# Antibody substitutions against CriR

The target is the transcriptional regulator CriR from Enterobacterales, possibly a single domain of it: MTEPLTLLIVEDETLLAEMHAEYIRHIPGFKQIWLAGNLAQARMMIDRFKPGLILLDNYLPDGKGITLLHELMQSRYPGGVVFTTAASDMETVAEAVT

The starting antibody Fv, with its heavy chain (HC) and light chain (LC) each numbered sequentially, is: VH: QVQLQESGPGLVKPSETLSLTCTVSGGSISSRLISWGWIRQPPGKGLEWIGSIFSSGLANYNPSLKSRVTISVDTSKNQFSLKMNSMTAADTAVYYCARLRPLQLQPGEINWGDYIDYWGQGTLVTVSS VL: QSALTQPPSVSGAPGQRVAISCTGSSANIEDLDPVHWYQQLPRTAPKLLIYGNDKRASGVPDRFSGSQSGTSASLVITGLQPEDEADYFCQSTDDSVNAVVFGTGTKVTVL

This is the structural model for those sequences.
């Protein structure tokens, strides 16, 4: 089944989340971006939308992103996860969609 | 109230470079997720997107024009610009600058269906010797 | 290749209904991305009429409506008025190259 490329950005800083989205919107092949400001929202959006790629920040208001990363690894989530520590990780996301 | 105004020469000689500037007032060009575009319309014909740019400097171009088009942004002047090389008579058109927004159907969702919420008034560029 | 085809013209008497189709011409597009519509009055810049298939821009009368199904979109004008005589353009996106794509344009004539 061919699905459009979709991205969930998990980032509590609105301006930074929008900067990530702006970079991805420059890259062909994506149809949809979701923004989650905390882990609770991220879990709901993963369950509902099954994003093909997740950009995950570690420091969130309701916990650390590494806990979600471990959950996804244990459940063998089929989507990709990029654990972000800096803005340079956007180049990694761009390469992943090719 | 956001306003866009094109400026530049109305006459360009064949083979020369067109240079247009769009000045944005009533709003900031640095707004995130907003892109700034150039569209042209030959007299009596349809609309053609030339390209768009984010305030970061990231740009997308119409593939049929990409080899001769450069769009740039100057956030300190609240302006963005178009350069188009190797002009021919077929490039005679009204050139519009525009503000493009992402389609957001619900909170936290960004769809790729960008639309234009503000247009400039347009400037006629004639390519003639 | 992504292009959007519209009829060159449609016409109607005042008070009647006209519809304008916007059809994806590329076999690469199974579902049309969201479609937007612009009205261009004579010798003026286009202005936003409908965005996101069916949402009216601020100040647009409710006699204008939009819809989308499969590879086709439609703009409908009910209760046609003399001031609706204009050119109408649909617009979508070709995701494969991040290109904005306009329809071929439709002249609406009020008889």

All structures and binding effects here are computed predictions, not measurements.

## HC F54Y and LC N98D

HC F54 rests against target E22, R25 and H26, while LC N98 touches target P28 and hydrogen-bonds to the backbone of R25, H26 and I27. What do an added hydroxyl and a negative charge do?

The pair is predicted to destabilize the complex relative to the starting design. No reliable pose emerges, though aspartate may sit poorly beside backbone carbonyls.

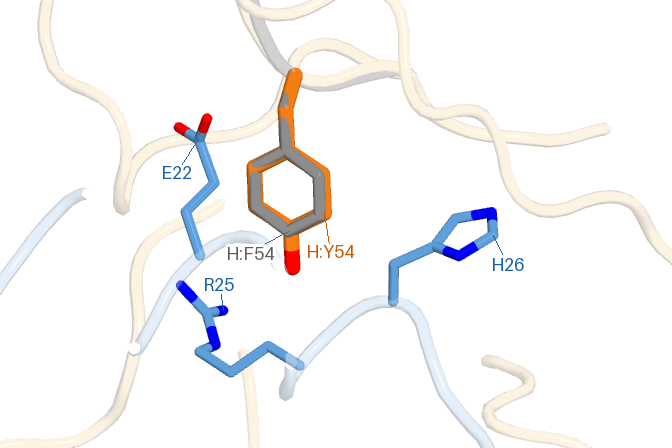
HC F54Y, overlaid on the earlier design's pose, near target E22, R25 and H26, with the old side chain gray, the new orange and target residues blue. Throughout, dashed lines are the polar contacts of just the one model drawn; a bond that most other predictions lack is treated as absent in the text.

## HC S31R and HC Q106E

HC S31 has no lasting contact, and HC Q106 grazes target F49. How do two new charges fare?

This candidate is predicted to stabilize the complex and becomes the running best. HC R31 makes no steady contact, but HC E106 packs against target W34 and forms a salt bridge with R48, a plausible source of the gain.

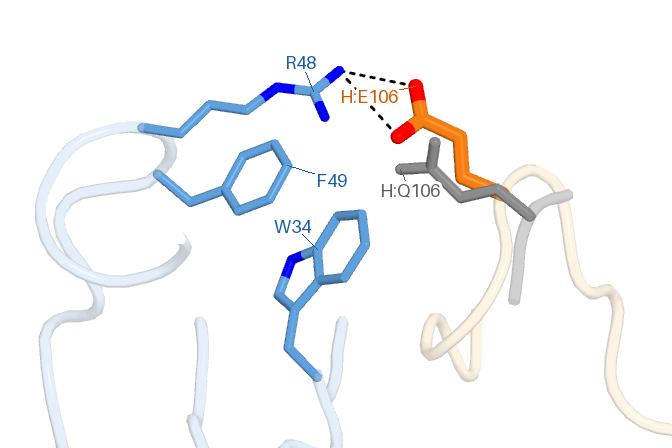
HC Q106E with target W34, R48 and F49.

## HC E106G and HC E109P

HC E106 contacts target W34 and R48, while HC E109 lies against target W34 and hydrogen-bonds to Q32. Can glycine and proline replace them?

Strong destabilization is predicted, without a trustworthy pose. The salt-bridging side chain is gone, and proline may distort the stretch of CDR-H3 that pairs with the target's strand.

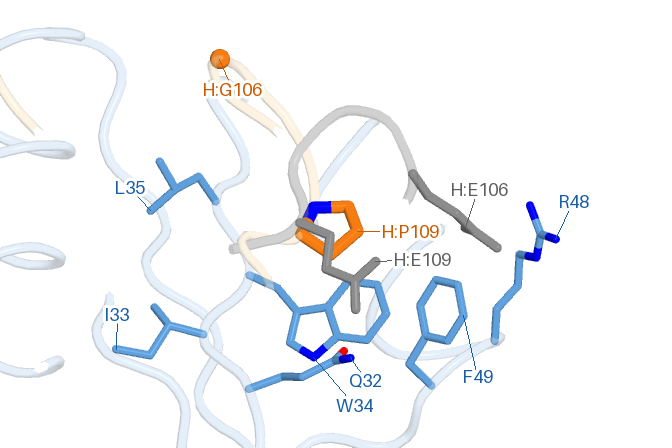
HC E109P and E106G with target Q32, I33, W34, L35, R48 and F49.

## HC N60Y and HC P102L

HC N60 only brushes target H26, as HC P102 does target R25. What comes of larger side chains?

They are predicted to destabilize the complex. HC Y60 reaches target R25, but HC L33 loses packing against target A21 and E22, and HC S56 loses its hydrogen bond to E22. The bulk may shift the antibody on this helix.

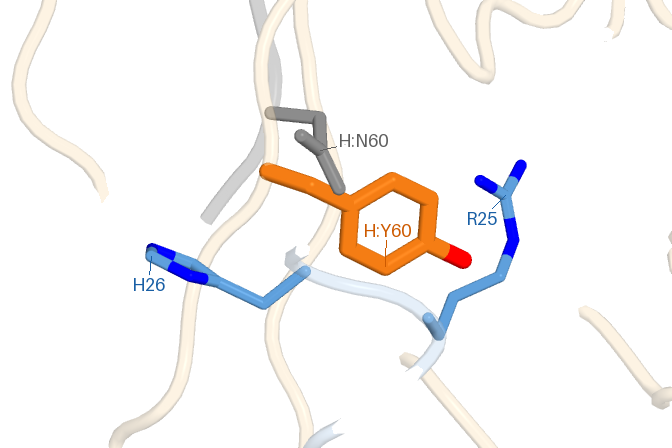
HC N60Y with target R25 and H26.

## HC P107I and HC G108Y

HC P107 skims target W34, and HC G108 makes a backbone hydrogen bond with target L35. How does the loop respond to two hydrophobic replacements?

The complex is predicted to be less stable. HC Y108 keeps the bond and reaches target M45, but HC I107 has no steady contact and HC E106 loses target W34 and R48, suggesting a reshaped loop.

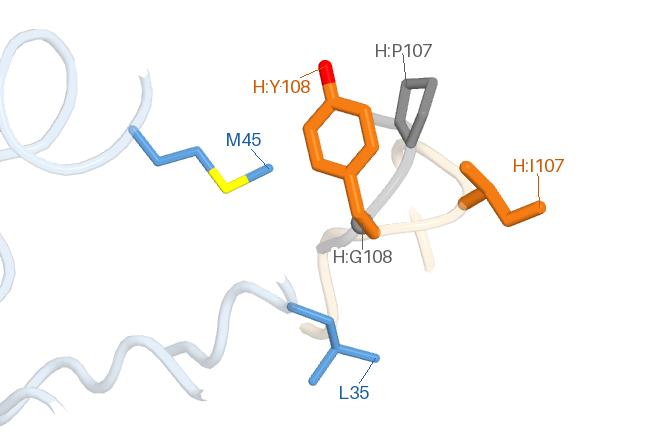
HC G108Y and P107I with target L35 and M45.

## HC F54R and LC D95L

HC F54 packs against target E22. LC D95 forms a salt bridge with target K31 and a backbone hydrogen bond with G29. What happens when one position gains a charge and the other loses one?

The prediction is destabilization. HC R54 hydrogen-bonds to the target E22 backbone but sits near the like-charged R25. LC L95 keeps the backbone bond but cannot form a salt bridge, and HC R32 loses its own with target E22. Either substitution could be responsible.

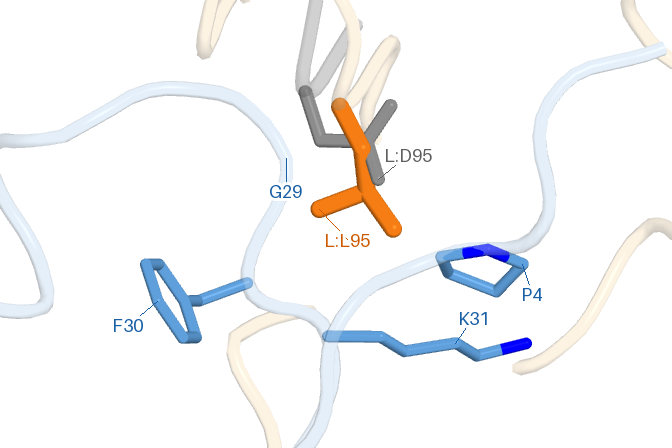
LC D95L with target P4, G29, F30 and K31.

## HC L33D and LC N98T

HC L33 lies against target E18, A21 and E22. LC N98 touches target P28 and hydrogen-bonds to the H26 backbone. Do small polar residues suit these sites?

Together they are predicted to destabilize the complex severely, and no dependable pose results. Aspartate may be repelled by the two target glutamates.

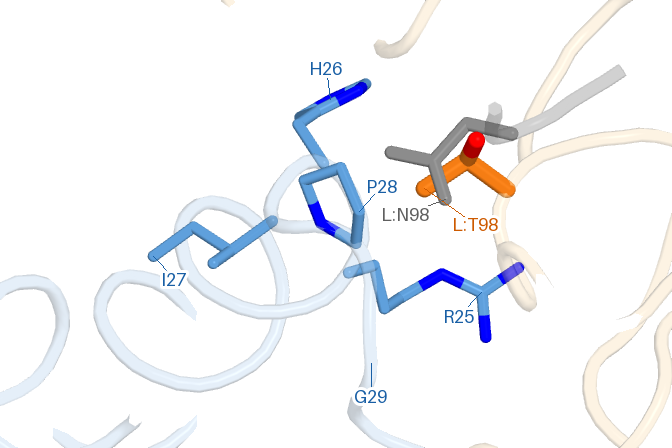
LC N98T with target R25, H26, I27, P28 and G29.

## HC N60F and LC N98R

HC N60 brushes target H26, and LC N98 contacts target H26 and P28. What do phenylalanine and arginine bring?

Predicted stability is about unchanged, so the running best stays. HC F60 packs against target H26 and LC R98 hydrogen-bonds to the I27 backbone, but lost packing, including HC L58 against target Y23, may offset this.

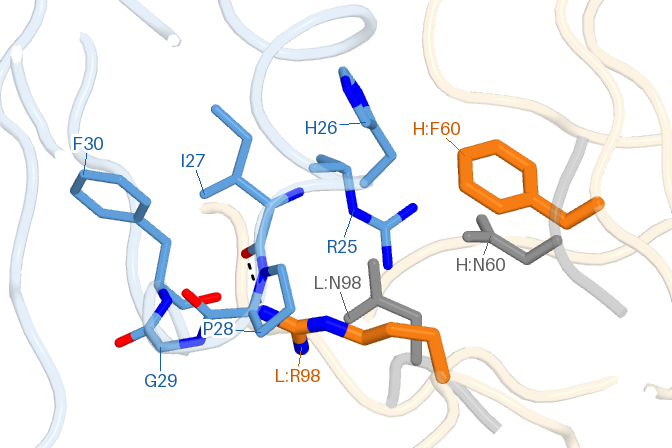
LC N98R and HC N60F with target R25, H26, I27, P28, G29 and F30.

## LC V35I and LC N98L

LC V35 has no steady contact, while LC N98 bonds to the target H26 backbone and touches P28. What follows from making both more hydrophobic?

The substitutions are predicted to stabilize the complex, and both carry forward. LC I35 stays off the target, while LC L98 packs against target H26 and P28. Covering these rings may be worth more than the hydrogen bond.

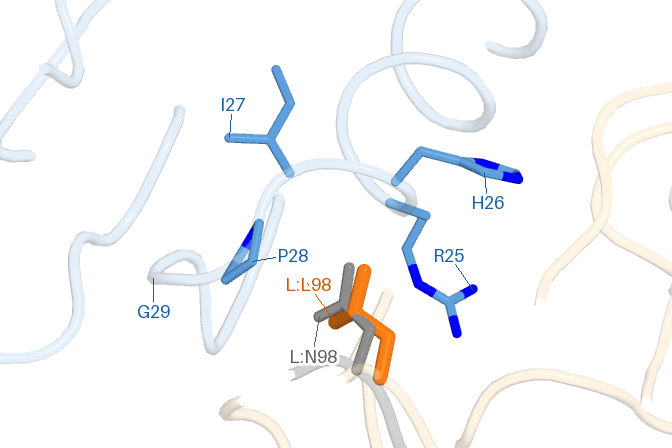
LC N98L with target R25, H26, I27, P28 and G29.

## HC P102L and HC G108Y

HC P102 grazes target R25, and HC G108 bonds to the target L35 backbone. How do these substitutions fare together?

This candidate is predicted to destabilize the complex. HC L102 adds little contact. HC Y108 again reaches target M45 while HC E106 loses target W34 and R48, hinting that the ring displaces the loop.

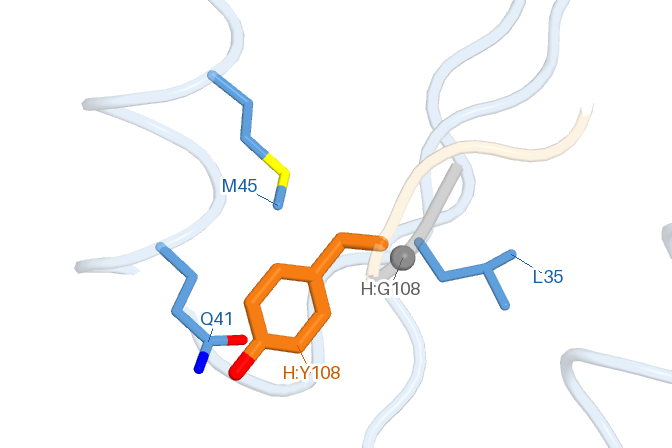
HC G108Y with target L35, Q41 and M45.

## HC S56R and HC I110T

HC S56 lightly touches target E22. HC I110 packs against target L35 and pairs with the I33 backbone. What do arginine and threonine do here?

A large loss of stability is predicted, with no credible pose to explain it. Threonine may cover the hydrophobic strand poorly, or arginine may crowd the helix.

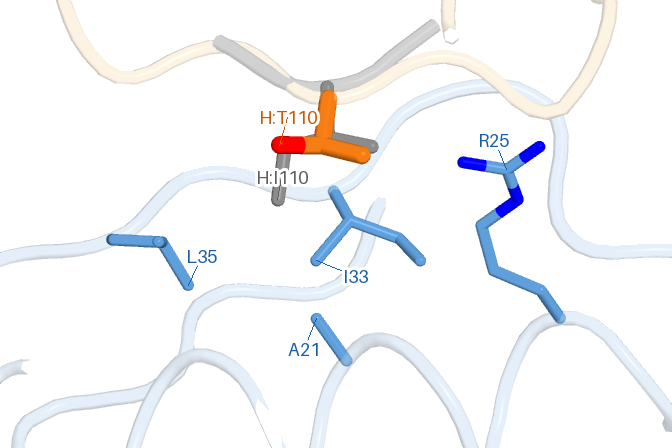
HC I110T with target A21, R25, I33 and L35.

## HC R32N and HC E109M

HC R32 lies along target L15 and E18 and forms a salt bridge with E22. HC E109 contacts target Q32 and W34. What if both become neutral?

The change is predicted to destabilize the complex. HC N32 retains only target E18, and HC M109 only target W34. Losing arginine's reach and charge is a likely cause.

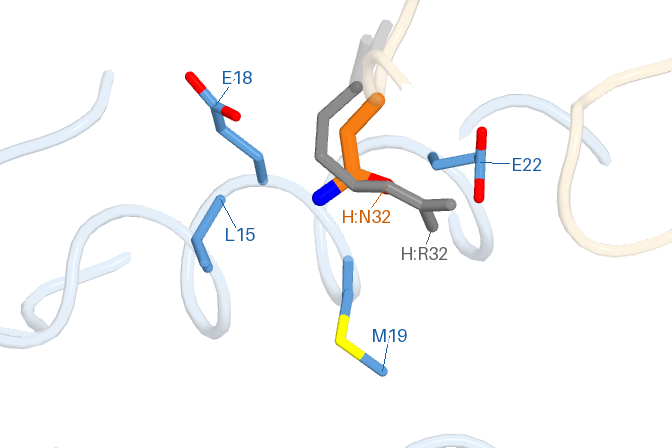
HC R32N with target L15, E18, M19 and E22.

## HC G108F and LC D31E

HC G108 pairs with the target L35 backbone, and LC D31 has no lasting contact. How do phenylalanine and a longer acid perform?

Predicted stability falls. LC E31 remains off the target. Like tyrosine, HC F108 reaches target M45 while HC E106 loses target W34 and R48, so aromatic rings seem ill-suited to this position.

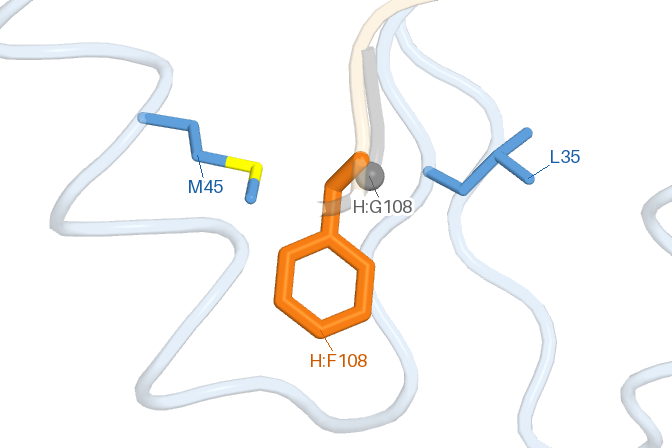
HC G108F with target L35 and M45.

## HC E109G and LC L32T

HC E109 hydrogen-bonds to target Q32 and packs against Q32 and W34. LC L32 has no steady contact. What does trimming both achieve?

It is predicted to stabilize the complex, giving a new running best. LC T32 stays off the target, and HC G109 only skims target I33, W34 and L35. HC L105 now packs against target Q32 and W34, although HC E106 loses W34 and R48. Glycine may make room for that leucine.

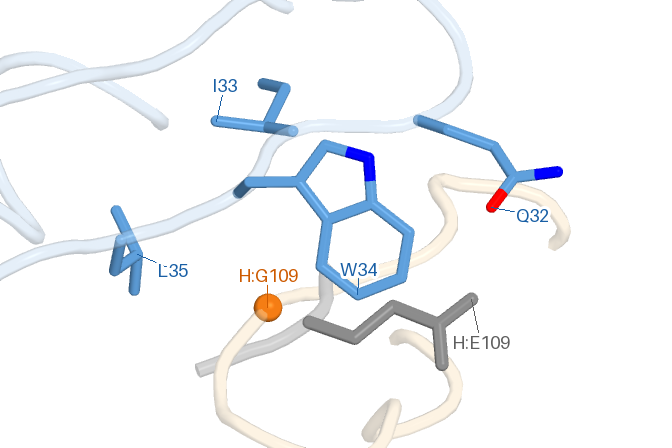
HC E109G with target Q32, I33, W34 and L35.

## HC G109E and LC T93L

HC G109 skims the target strand, and LC T93 grazes target R25 and K31. What happens when glutamate returns alongside a leucine?

The pair is predicted to destabilize the complex. LC L93 makes no steady contact. HC E109 regains its hydrogen bond to target Q32, but HC L105 loses that residue, suggesting that the two compete.

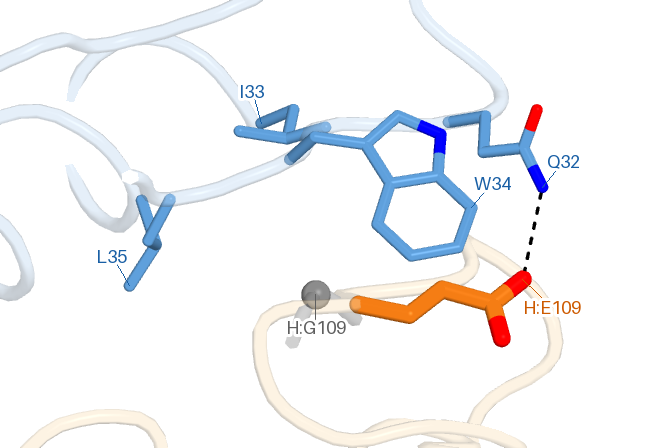
HC G109E with target Q32, I33, W34 and L35.

## LC P34S and LC T93L

LC P34 brushes target K31, and LC T93 brushes target R25 and K31. How much do these sites matter?

The substitutions are predicted to leave stability much the same, and neither is kept. LC S34 has no steady contact and LC L93 stays marginal, consistent with peripheral positions.

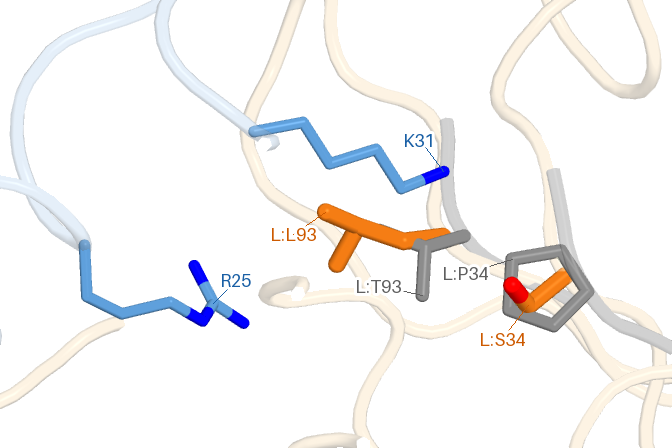
LC T93L and P34S with target R25 and K31.

## HC G109E and LC V100T

HC G109 lightly touches target I33, W34 and L35, and LC V100 has no lasting contact. How does glutamate fare with this partner?

Destabilization is predicted. LC T100 stays off the target, while HC E109 again takes target Q32 from HC L105. The repeat with a different partner points to the glutamate.

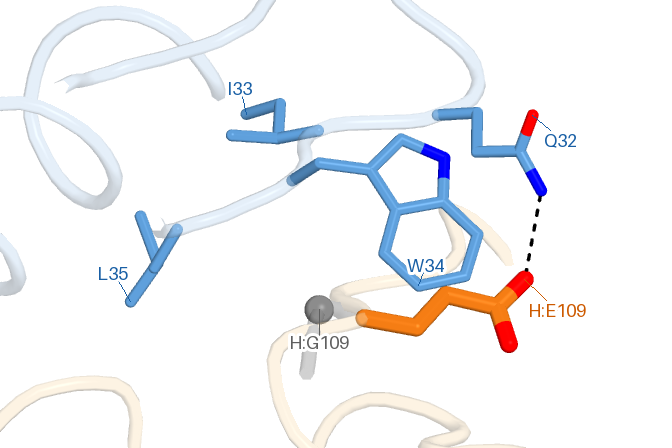
HC G109E with target Q32, I33, W34 and L35.

## HC L33N and LC A27M

HC L33 packs against target E18 and bonds through its backbone to E22. LC A27 has no steady contact. What do asparagine and methionine offer?

They are predicted to destabilize the complex sharply. LC M27 makes no steady contact. HC N33 hydrogen-bonds with target E18, E22 and R25, but HC R32 loses packing against target L15 and E22. The new bonds may not repay the cost of burying a polar group.

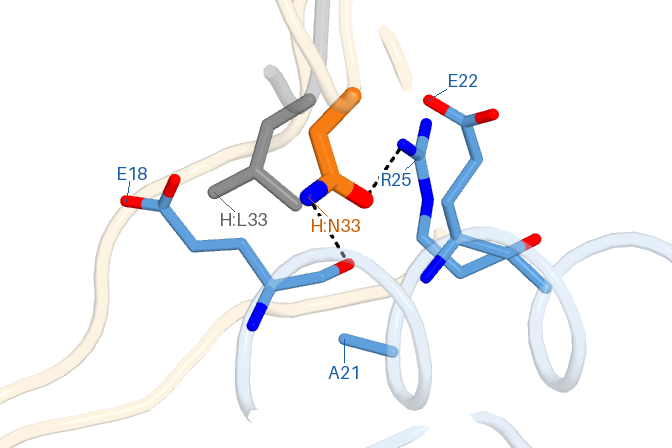
HC L33N with target E18, A21, E22 and R25.

## What the predictions favor

The best design carries HC S31R, Q106E and E109G with LC L32T, V35I and N98L. It is predicted to form a far more stable complex than the starting design, with moderate confidence in the modelled interface.

Its sequence is: VH: QVQLQESGPGLVKPSETLSLTCTVSGGSISRRLISWGWIRQPPGKGLEWIGSIFSSGLANYNPSLKSRVTISVDTSKNQFSLKMNSMTAADTAVYYCARLRPLQLEPGGINWGDYIDYWGQGTLVTVSS VL: QSALTQPPSVSGAPGQRVAISCTGSSANIEDTDPIHWYQQLPRTAPKLLIYGNDKRASGVPDRFSGSQSGTSASLVITGLQPEDEADYFCQSTDDSVLAVVFGTGTKVTVL

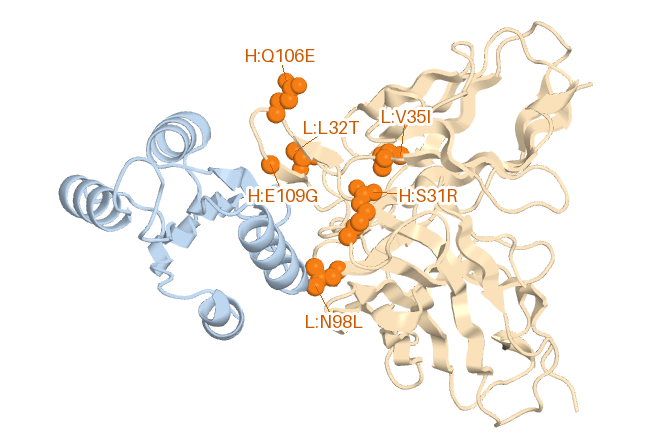
The final complex, with the target pale blue, the antibody pale orange and side chains that differ from the start as orange spheres.

Because substitutions came in pairs, each preference is an inference. Along the target helix, the predictions favor arginine at HC 32 for target E22, with hydrophobic HC L33, F54 and L58 covering target E18, E22, Y23, R25 and H26. Leucine at LC 98 suits target H26 and P28, and the acidic LC D33 and D95 complement target K31.

CDR-H3 pairs with the target backbone at K31, I33 and L35 through HC W112, I110 and G108. The predictions favor glycine at HC 108 and 109, with hydrophobic HC L105, P107, I110 and W112 packing around the strand. The salt bridge from HC E106 to target R48 appears dispensable.

Candidates fare worse with aromatics at HC 108, glutamate or proline at HC 109, or polar residues at HC 33 or 110. The same holds for removing the charge at HC 32 or LC 95 and for placing arginine at HC 54, beside target R25.